# Designing an antibody Fv against a Streptomyces barrel-like protein

The target is an allene oxide cyclase barrel-like domain-containing protein from Streptomyces.

Target sequence: MLRYLSVGKGFQLFAQEDGKTTLGDHFVFHDDLQDADGTVVGRDAGVCTLASDRSYQLNVTMELPGGCVTAQGFVENELGLLAVTGGTEIYRQVRGDVRIGKSGEEGLDVTLRITGVLAP

Starting design: VH: QVQLLQSGAELVRPGSSVKISCKASGYTFTTYFMHWVKQRPGQGLEWIGQIDPEDGDTHYNGNFRDKATLTADKSSSTAYMHLSSLTSEDSAVYFCARANSHFFAFMYWGQGTLVTVSA VL: DIQMTQSPASLSVSVGETVTITCRASENVFLTLIWYQQKQGKSPQLLVYAYENRRDGVPSRFSGSGSGTQYSLKINSLQSEDFGSYYCQHSFSYPSTFGAGTKLEIK

A model of the two together, with the target as the first chain:
């Protein structure tokens, strides 16, 4: 189980011109990933495609020590369980999920429950 | 504990400029954006802009693009806001504030700096 | 820019009453609603972020709710320390904007 604090470093909204429709709008974003000591040890980037006034489809690539992990899923009311869709380097055989918690005071809790991490 | 300590009140003439400082302590200065907020009596709160202290990247409210310039000094953990071409409309309390993430939730605020522009 | 329309502008109530302050966004702000309390002469203090998440140390009598363009802050069983001004803010897009505020006064 790997746990990180995600701290936002940038985002951009792409919305329809009328400003009244959420379906199909999307964000692109990138974050730093901190370990338990507050040290930046990774980064992530992705896209949220809005589906309603409280839900979106999330695709994310996490750049971690030793390689990358990709995940996607449906997030509603800020809570999500993402399926791990792949990995690179030591993560190339990983399976599992990524839990997205509600936003906290210092950032967003991100938990990876993965197996198949290879020896370095 | 996180603290944001701002420079003291300023009394200045129209047409001049002022530079307000915001010294951060209790966290890693470069991790979080620093934001600036204006408050005039009776006008509420107005977001001025933000700076990423890591690389100096900024984003401004369009109303302040020709008024405010944000900078940050990593070595002293201090953010600065320069206000130029001051008028009576610039008389306000100015706050620095640290956000928590993408959501502009300002968890920590400086004590405010009163700027008074008097002819 | 997204406009935040906050109501009521002021409210005179007694200790022990329940208060609801509302904030209407001119466009969908997708749960990015934030609430602050400000005492006279002090900095704003964050109460609620991401529409319903209370900051640590904020009493449970404060609760946020809403979605889309409609959001509310409810204060149950008002205490003497709750009087002051309240502001909503959205963080959905640039620029982030605030409501005009609600002044909560002792009746």
């Amino acid at each position: 189980m790997l746990r990180y604090l995600s701290v936002g470093k940038g985002f951009q909204l792409f919305a329809q011109e009328d400003g009244k429709t959420t379906l199909g709008d999307h964000f692109v974003f990138h974050d730093d990933l901190q370990d338990a000591d507050g040290t930046v040890v990774g980064r992530d980037a992705g896209v949220c495609t809005l589906a309603s006034d409280r839900s979106y489809q999330l695709n994310v690539t996490m750049e971690l020590p030793g390689g990358c992990v990709t995940a996607q899923g449906f997030v509603e009311n800020e809570l999500g369980l993402l399926a791990v869709t792949g990995g690179t380097e030591i993560y190339r055989q990983v399976r599992g999920d990524v839990r997205i918690g509600k936003s906290g005071e210092e950032g967003l809790d991100v938990t990876l429950r993965i197996t198949g991490v290879l020896a370095p | 504990q996180v603290q944001l300590l701002q420079s003291g009140a300023e009394l200045v003439r129209p047409g001049s400029s002022v530079k307000i400082s915001c010294k951060a302590s209790g966290y890693t200065f470069t991790t979080y954006f620093m934001h600036w907020v204006k408050q005039r009596p009776g006008q509420g709160l107005e977001w001025i802009g933000q700076i990423d202290p890591e690389d100096g990247d900024t984003h401004y409210n369009g109303n302040f693009r020709d008024k405010a310039t944000l900078t940050a000094d990593k070595s002293s953990s201090t953010a600065y806001m320069h206000l130029s071409s001051l008028t009576s409309e610039d008389s306000a309390v100015y706050f620095c504030a640290r956000a928590n993430s993408h959501f502009f939730a300002f968890m920590y605020w400086g004590q405010g700096t009163l700027v008074t522009v008097s002819a | 820019d997204i406009q935040m329309t906050q109501s009521p502008a002021s409210l005179s109530v007694s200790v022990g009453e329940t208060v609801t302050i509302t904030c209407r966004a001119s466009e969908n702000v997708f749960l990015t609603l934030i609430w602050y309390q400000q005492k006279q002469g002090k900095s704003p203090q964050l109460l609620v972020y991401a529409y319903e998440n209370r900051r640590d140390g904020v009493p449970s009598r404060f609760s946020g709710s809403g979605s889309g363009t409609q959001y509310s802050l409810k204060i149950n069983s008002l205490q003497s320390e709750d009087f002051g001004s309240y502001y909503c803010q959205h963080s959905f897009s640039y620029p982030s904007t605030f409501g005009a505020g609600t002044k909560l006064e002792i009746k």

All structures and outcomes here are computed predictions, with no confirmation by experiment.

## The heavy-chain loops and the surroundings of target R54

Problem 1. Does pairing H:T31->S in CDR-H1 with H:F103->Y in CDR-H3 make this binder stickier to the target? (H: and L: mark the binder's heavy and light chains, each numbered sequentially; target residues have no prefix.)

Solution. No, it is predicted to be less sticky, and the starting design remains the running best. H:T31 rests against V7 and makes a backbone hydrogen bond to K9, whereas serine bonds to Q34 instead. H:Y103 keeps the contact with S103 and adds a hydrogen bond to E78. Elsewhere, the salt bridge from L:E52 to K102 disappears. The losses may outweigh the gains, but neither replacement can be blamed alone.

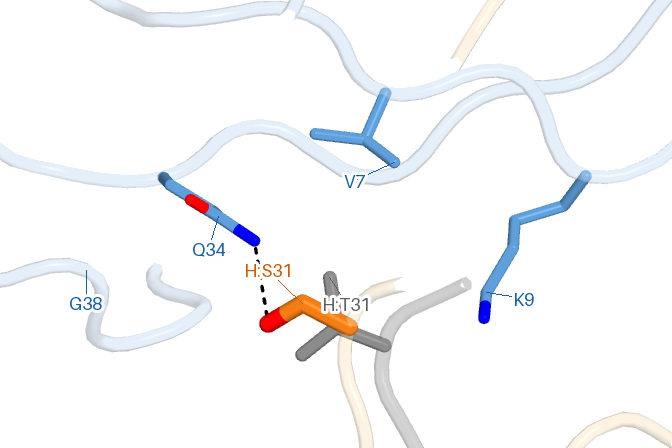
H:T31->S near V7, K9 and Q34, with the old side chain gray, the new one orange and target residues blue. Dashes in these pictures mark polar contacts in a single prediction; the text counts only contacts that most of the models share.

Problem 2. True or false: the variant with L:L31->N and L:L33->I, both in CDR-L1, binds less tightly than the running best does.

Solution. True, it is predicted to bind far less tightly and is dropped. L:L31 originally lies against R54, while L:L33 has no stable target contact. The variant cannot be placed reliably, so its contacts are unknown. Polar asparagine may be a poor substitute for leucine's nonpolar surface, or isoleucine may disturb the loop.

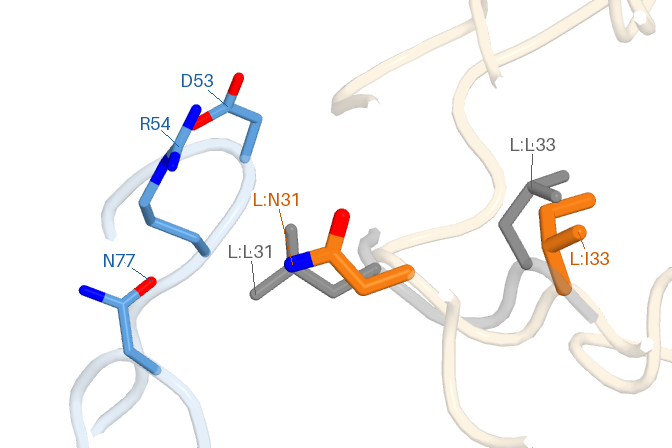
L:L31->N and L:L33->I, shown with target D53, R54 and N77.

Problem 3. What is the expected binding outcome of L:L31->V together with L:N53->T in CDR-L2?

Solution. Binding is expected to be about unchanged, so the running best stays. Valine touches R54 as leucine does, suggesting that a smaller aliphatic side chain suffices here. L:N53 and its threonine replacement both only graze E78 and K102.

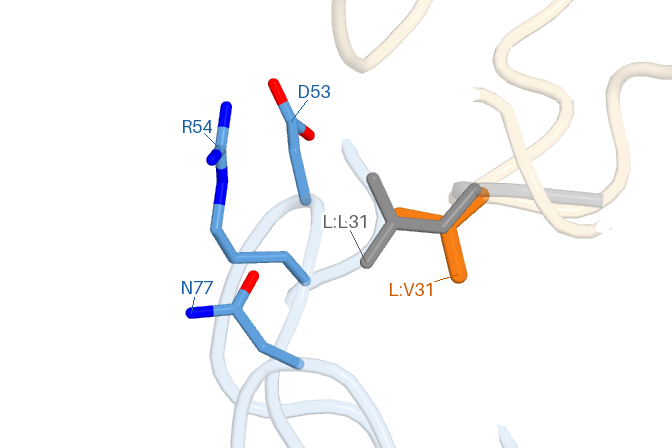
L:L31->V beside target D53, R54 and N77.

Problem 4. Would H:Y32->R in CDR-H1, combined with L:L31->H, disrupt binding to the target?

Solution. Yes, modelled binding is severely disrupted, and the pair is discarded. H:Y32 lies against V7 and E106 and hydrogen-bonds to the latter. This step removes that ring along with the leucine beside R54. Arginine might seem a natural partner for E106, but no dependable complex emerges to show such a pairing or reveal which replacement does the harm.

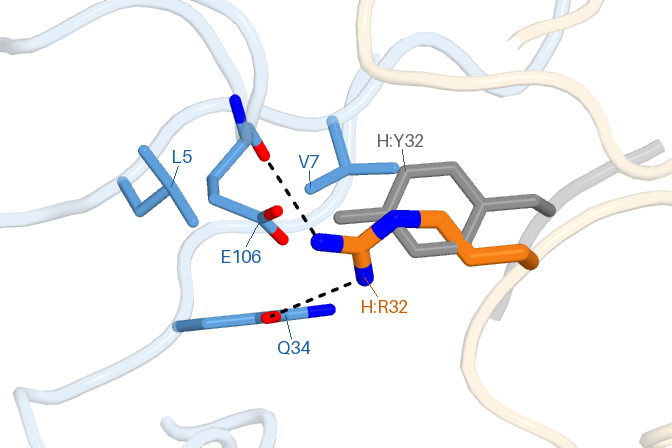
H:Y32->R with target L5, V7, Q34 and E106.

## The light chain at the target's L50–Y56 patch and E105 loop

Problem 5. What's the likely effect of L:F30->S in CDR-L1?

Solution. A loss in binding is predicted, so phenylalanine stays. Its ring spreads across T22, L50 and the stretch from S52 to Y56. Serine only brushes T22, L50 and D53, and L:F92 also loses touch with F27. Since this replacement comes alone, it suggests that the patch favors a sizeable hydrophobic side chain.

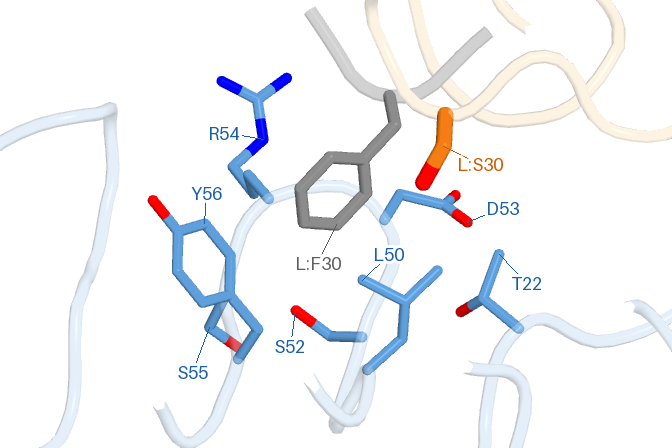
L:F30->S with target T22, L50 and S52 through Y56.

Problem 6. Does L:D56->R in CDR-L2 make this binder stickier to the target?

Solution. Yes, it is predicted to be stickier and becomes the running best. Aspartate holds its negative charge against the equally negative E105. Arginine keeps the backbone hydrogen bond to E105 but no longer presses against it. No salt bridge appears, so relief of charge repulsion is the most plausible explanation.

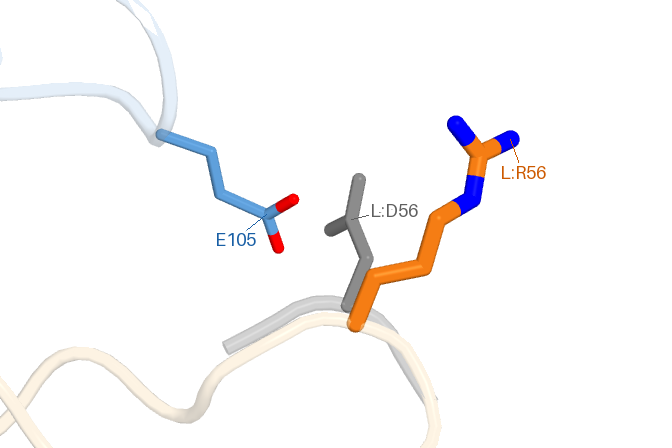
L:D56->R next to target E105.

Problem 7. True or false: the variant with H:R98->K in CDR-H3 and L:F30->V binds less tightly than the running best does.

Solution. True, computed binding is far weaker, and neither replacement is kept. Lysine preserves arginine's salt bridge with E106, although the hydrogen bonds from H:Y108 to E106 and from L:Y49 to the S103 backbone vanish. Valine reaches L50 and D53 but gives up R54, S55 and Y56. Both regions lose contacts, so either replacement could contribute.

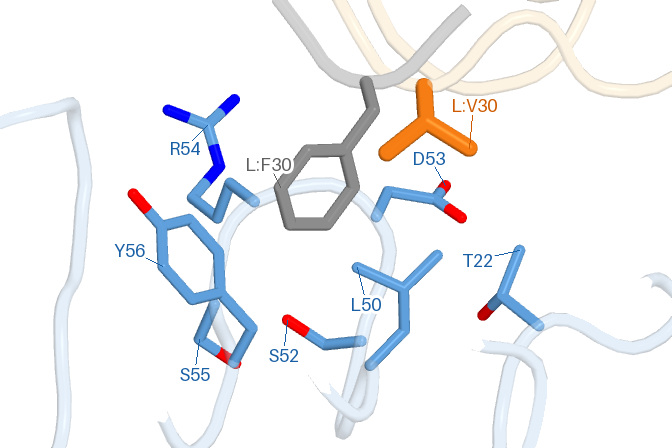
L:F30->V shown against target T22, L50 and S52 through Y56.

Problem 8. What is the expected binding outcome of L:F30->I together with L:F92->Y in CDR-L3?

Solution. Diminished binding is expected, leaving the running best in place. Isoleucine retains L50, D53 and R54 but misses S55 and Y56. L:Y92 meets L13 and L50 just as phenylalanine does. Reduced coverage by L:I30 is the visible change, though the added tyrosine hydroxyl could carry its own cost.

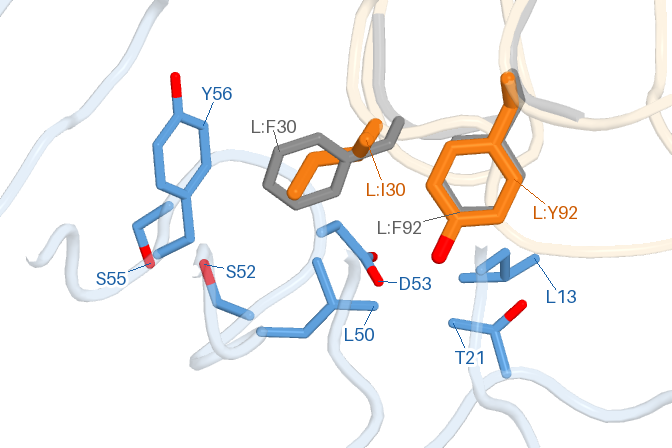
L:F30->I and L:F92->Y among target residues including L13, L50, D53 and Y56.

Problem 9. Would L:F30->I, combined with L:E52->D in CDR-L2, disrupt binding to the target?

Solution. Yes, predicted binding weakens, and the variant is set aside. The shorter aspartate still forms the salt bridge with K102. Isoleucine now rests only on R54, and L:N28 loses its hydrogen bonds to T22 and D53. Isoleucine again seems a poor fit, although it is never tested alone.

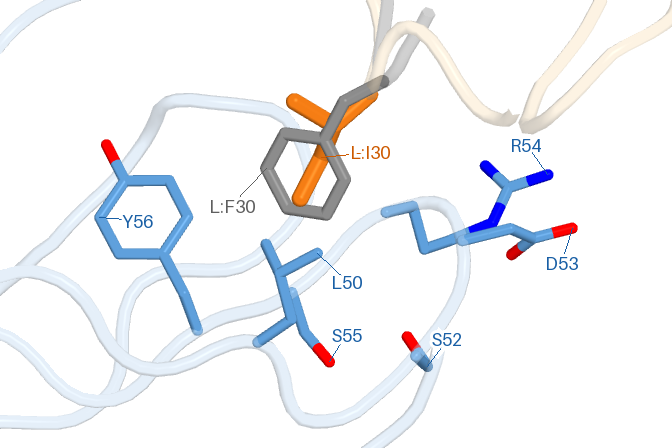
L:F30->I with target L50 and S52 through Y56.

Problem 10. What's the likely effect of L:L31->Y together with the framework replacement L:Y49->V?

Solution. A large loss in binding is predicted, so both are rejected. L:Y49 lies along S103, G104 and E105 and hydrogen-bonds to the S103 backbone. Valine has neither its reach nor its hydroxyl, while tyrosine in place of L:L31 might crowd R54. These remain inferences, because the variant's position on the target is uncertain.

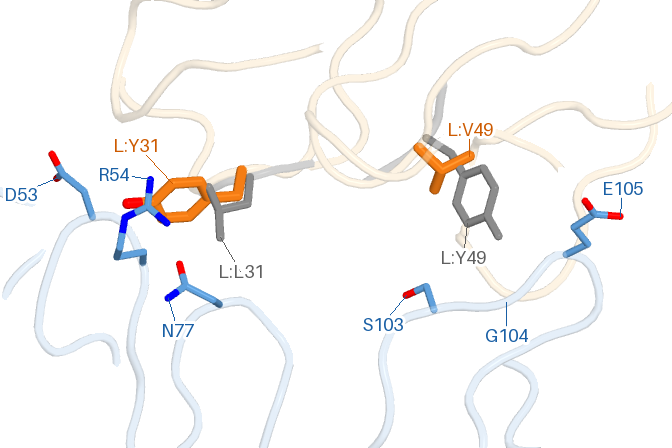
L:Y49->V and L:L31->Y laid onto the earlier design's pose, with target R54, N77 and S103 through E105.

Problem 11. Does pairing H:M107->H in CDR-H3 with L:F30->V make this binder stickier to the target?

Solution. No, it is modelled as far less sticky and goes no further. The step exchanges a flexible methionine against E105 for a polar ring and shrinks the side chain covering the L50–Y56 patch. There is no trustworthy arrangement whose contacts could explain the result. Both variants containing L:V30 fare very poorly, which casts suspicion on valine without isolating it.

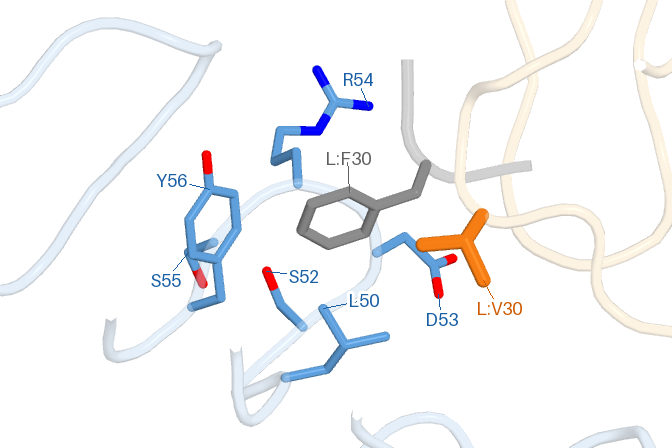
L:F30->V near target L50 and S52 through Y56.

Problem 12. True or false: the variant with H:T31->S and L:F30->L binds less tightly than the running best does.

Solution. False; it is predicted to bind more tightly, and both replacements join the running best. Leucine loses S55 but holds L50, D53, R54 and Y56. It branches farther from the backbone than valine or isoleucine, which may help it span the patch. H:T31 by now only skims V7, K9 and Q34, as does serine. Hydrogen bonds also shift: H:N100 gains one to S103 and H:H102 one to the S6 backbone, while L:N28 loses those to T22 and D53. The credit belongs to the pair.

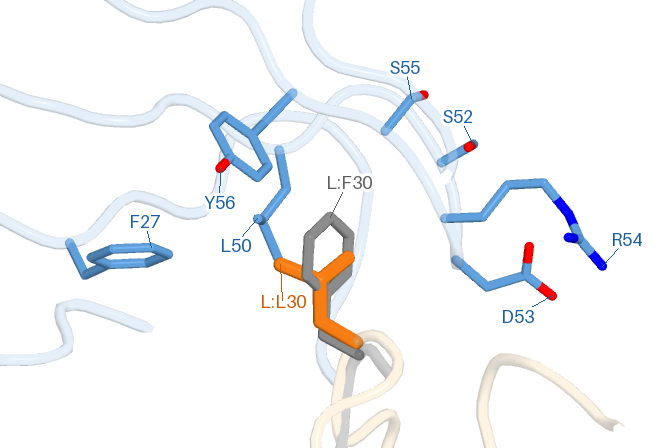
L:F30->L with target F27, L50 and S52 through Y56.

## The heavy chain along the target's G8–F11 strand

Problem 13. What is the expected binding outcome of H:F33->I in CDR-H1 together with H:F103->Y?

Solution. Improved binding is expected, and this variant becomes the running best. Isoleucine preserves the contact with K9. Whereas H:F103 sits against S103, tyrosine lies along G8 through F11 and hydrogen-bonds to D31 and the G10 backbone. That anchoring may outweigh the hydrogen bonds lost by H:N100 and H:H102. However, the same tyrosine faces E78 and S103 in the unsuccessful step 1, so any benefit seems to depend on its surroundings, perhaps including the smaller H:I33.

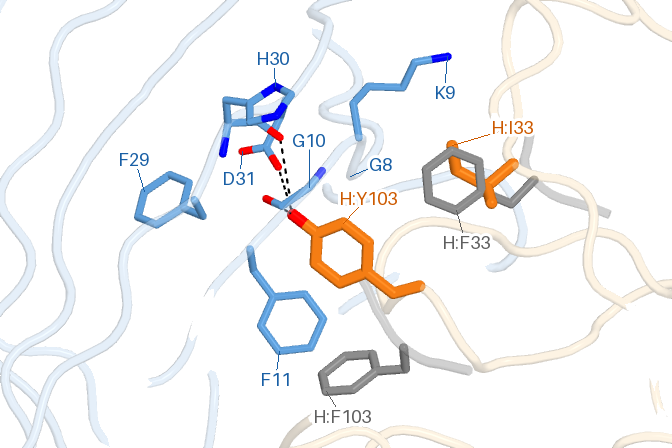
H:F103->Y and H:F33->I with target G8 through F11 and F29 through D31.

Problem 14. Would H:T30->D in CDR-H1, combined with H:F104->T in CDR-H3, disrupt binding to the target?

Solution. Yes, computed binding declines, and the running best stands. Aspartate keeps the backbone hydrogen bond to K9, which needs no particular side chain. H:F104 leans on F11, but threonine leaves it and merely grazes S103. H:E54 gains a salt bridge with K9 while approaching the like-charged D32, and L:F92 loses L50. Lost aromatic packing is a plausible cause, though not an isolated one.

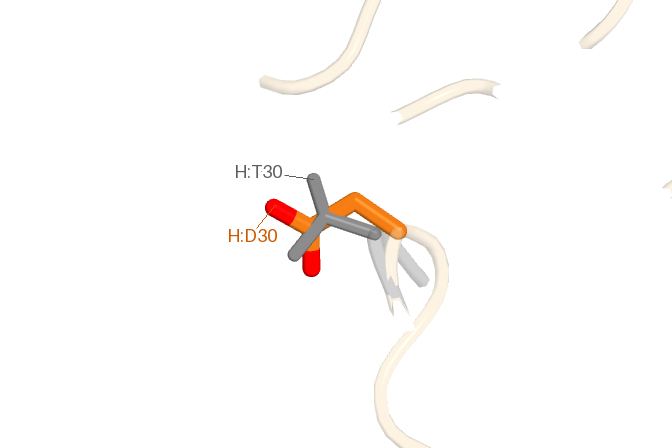
H:T30->D, with no target residue close enough to be drawn.

Problem 15. What's the likely effect of H:Y103->G together with L:R55->N in CDR-L2?

Solution. The prediction is a loss in binding, so neither is carried forward. Glycine gives up tyrosine's packing along the strand and its hydrogen bonds to G10 and D31, and may loosen the loop. Asparagine loses L:R55's faint contact with E105, and the neighboring backbone bond from L:R56 also disappears. New contacts from H:H102 to S6 and V7 apparently do not compensate.

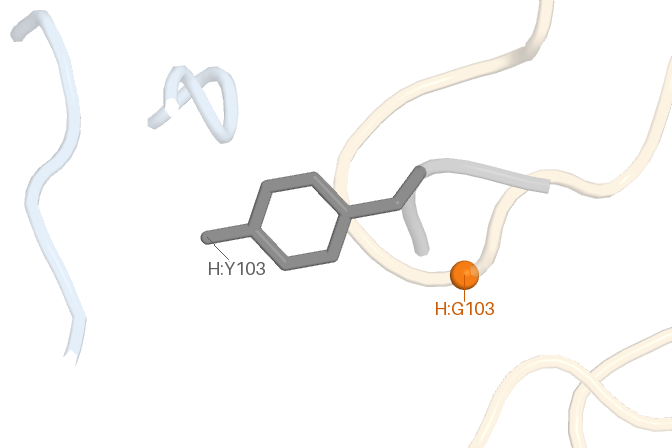
H:Y103->G, with the old binder laid onto the new pose and no target residue near enough to draw.

## The whole interface

The overall best design comes from step 13 and carries H:T31->S, H:F33->I, H:F103->Y, L:F30->L and L:D56->R. Its predicted binding is far better than the starting design's, and its interface is modelled with confidence.

Final design: VH: QVQLLQSGAELVRPGSSVKISCKASGYTFTSYIMHWVKQRPGQGLEWIGQIDPEDGDTHYNGNFRDKATLTADKSSSTAYMHLSSLTSEDSAVYFCARANSHYFAFMYWGQGTLVTVSA VL: DIQMTQSPASLSVSVGETVTITCRASENVLLTLIWYQQKQGKSPQLLVYAYENRRRGVPSRFSGSGSGTQYSLKINSLQSEDFGSYYCQHSFSYPSTFGAGTKLEIK

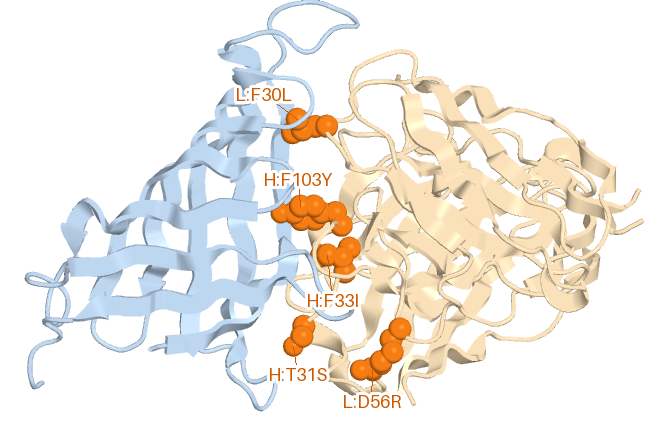
The final complex, with the target pale blue, the binder pale orange and side chains that differ from the start as orange spheres.

At the target's L50–Y56 patch, the predictions favor a hydrophobic side chain that reaches Y56, such as L:L30 or the original phenylalanine. Beside it, they favor an aliphatic residue against R54, either L:L31 or valine.

Along the G8–F11 strand, they favor H:Y103 in combination with H:I33, the tyrosine offering both a ring and a hydrogen-bonding hydroxyl. Aromatic H:F104 covers F11, and acidic H:D52, never varied here, pairs with K9.

Around the K102–E106 loop, they favor compatible charges: an acid at L:E52 for K102, a base at H:R98 for E106, and L:R56 rather than aspartate near E105. The tyrosines H:Y32 and L:Y49 hold this loop through its backbone.

The clearest things to avoid are L:D56 beside E105 and the small, polar L:S30. More tentatively, because the evidence comes from paired replacements, the predictions disfavor valine or isoleucine in place of L:L30, polar or aromatic residues in place of L:L31, and removal of the rings at H:Y32, H:Y103, H:F104 and L:Y49.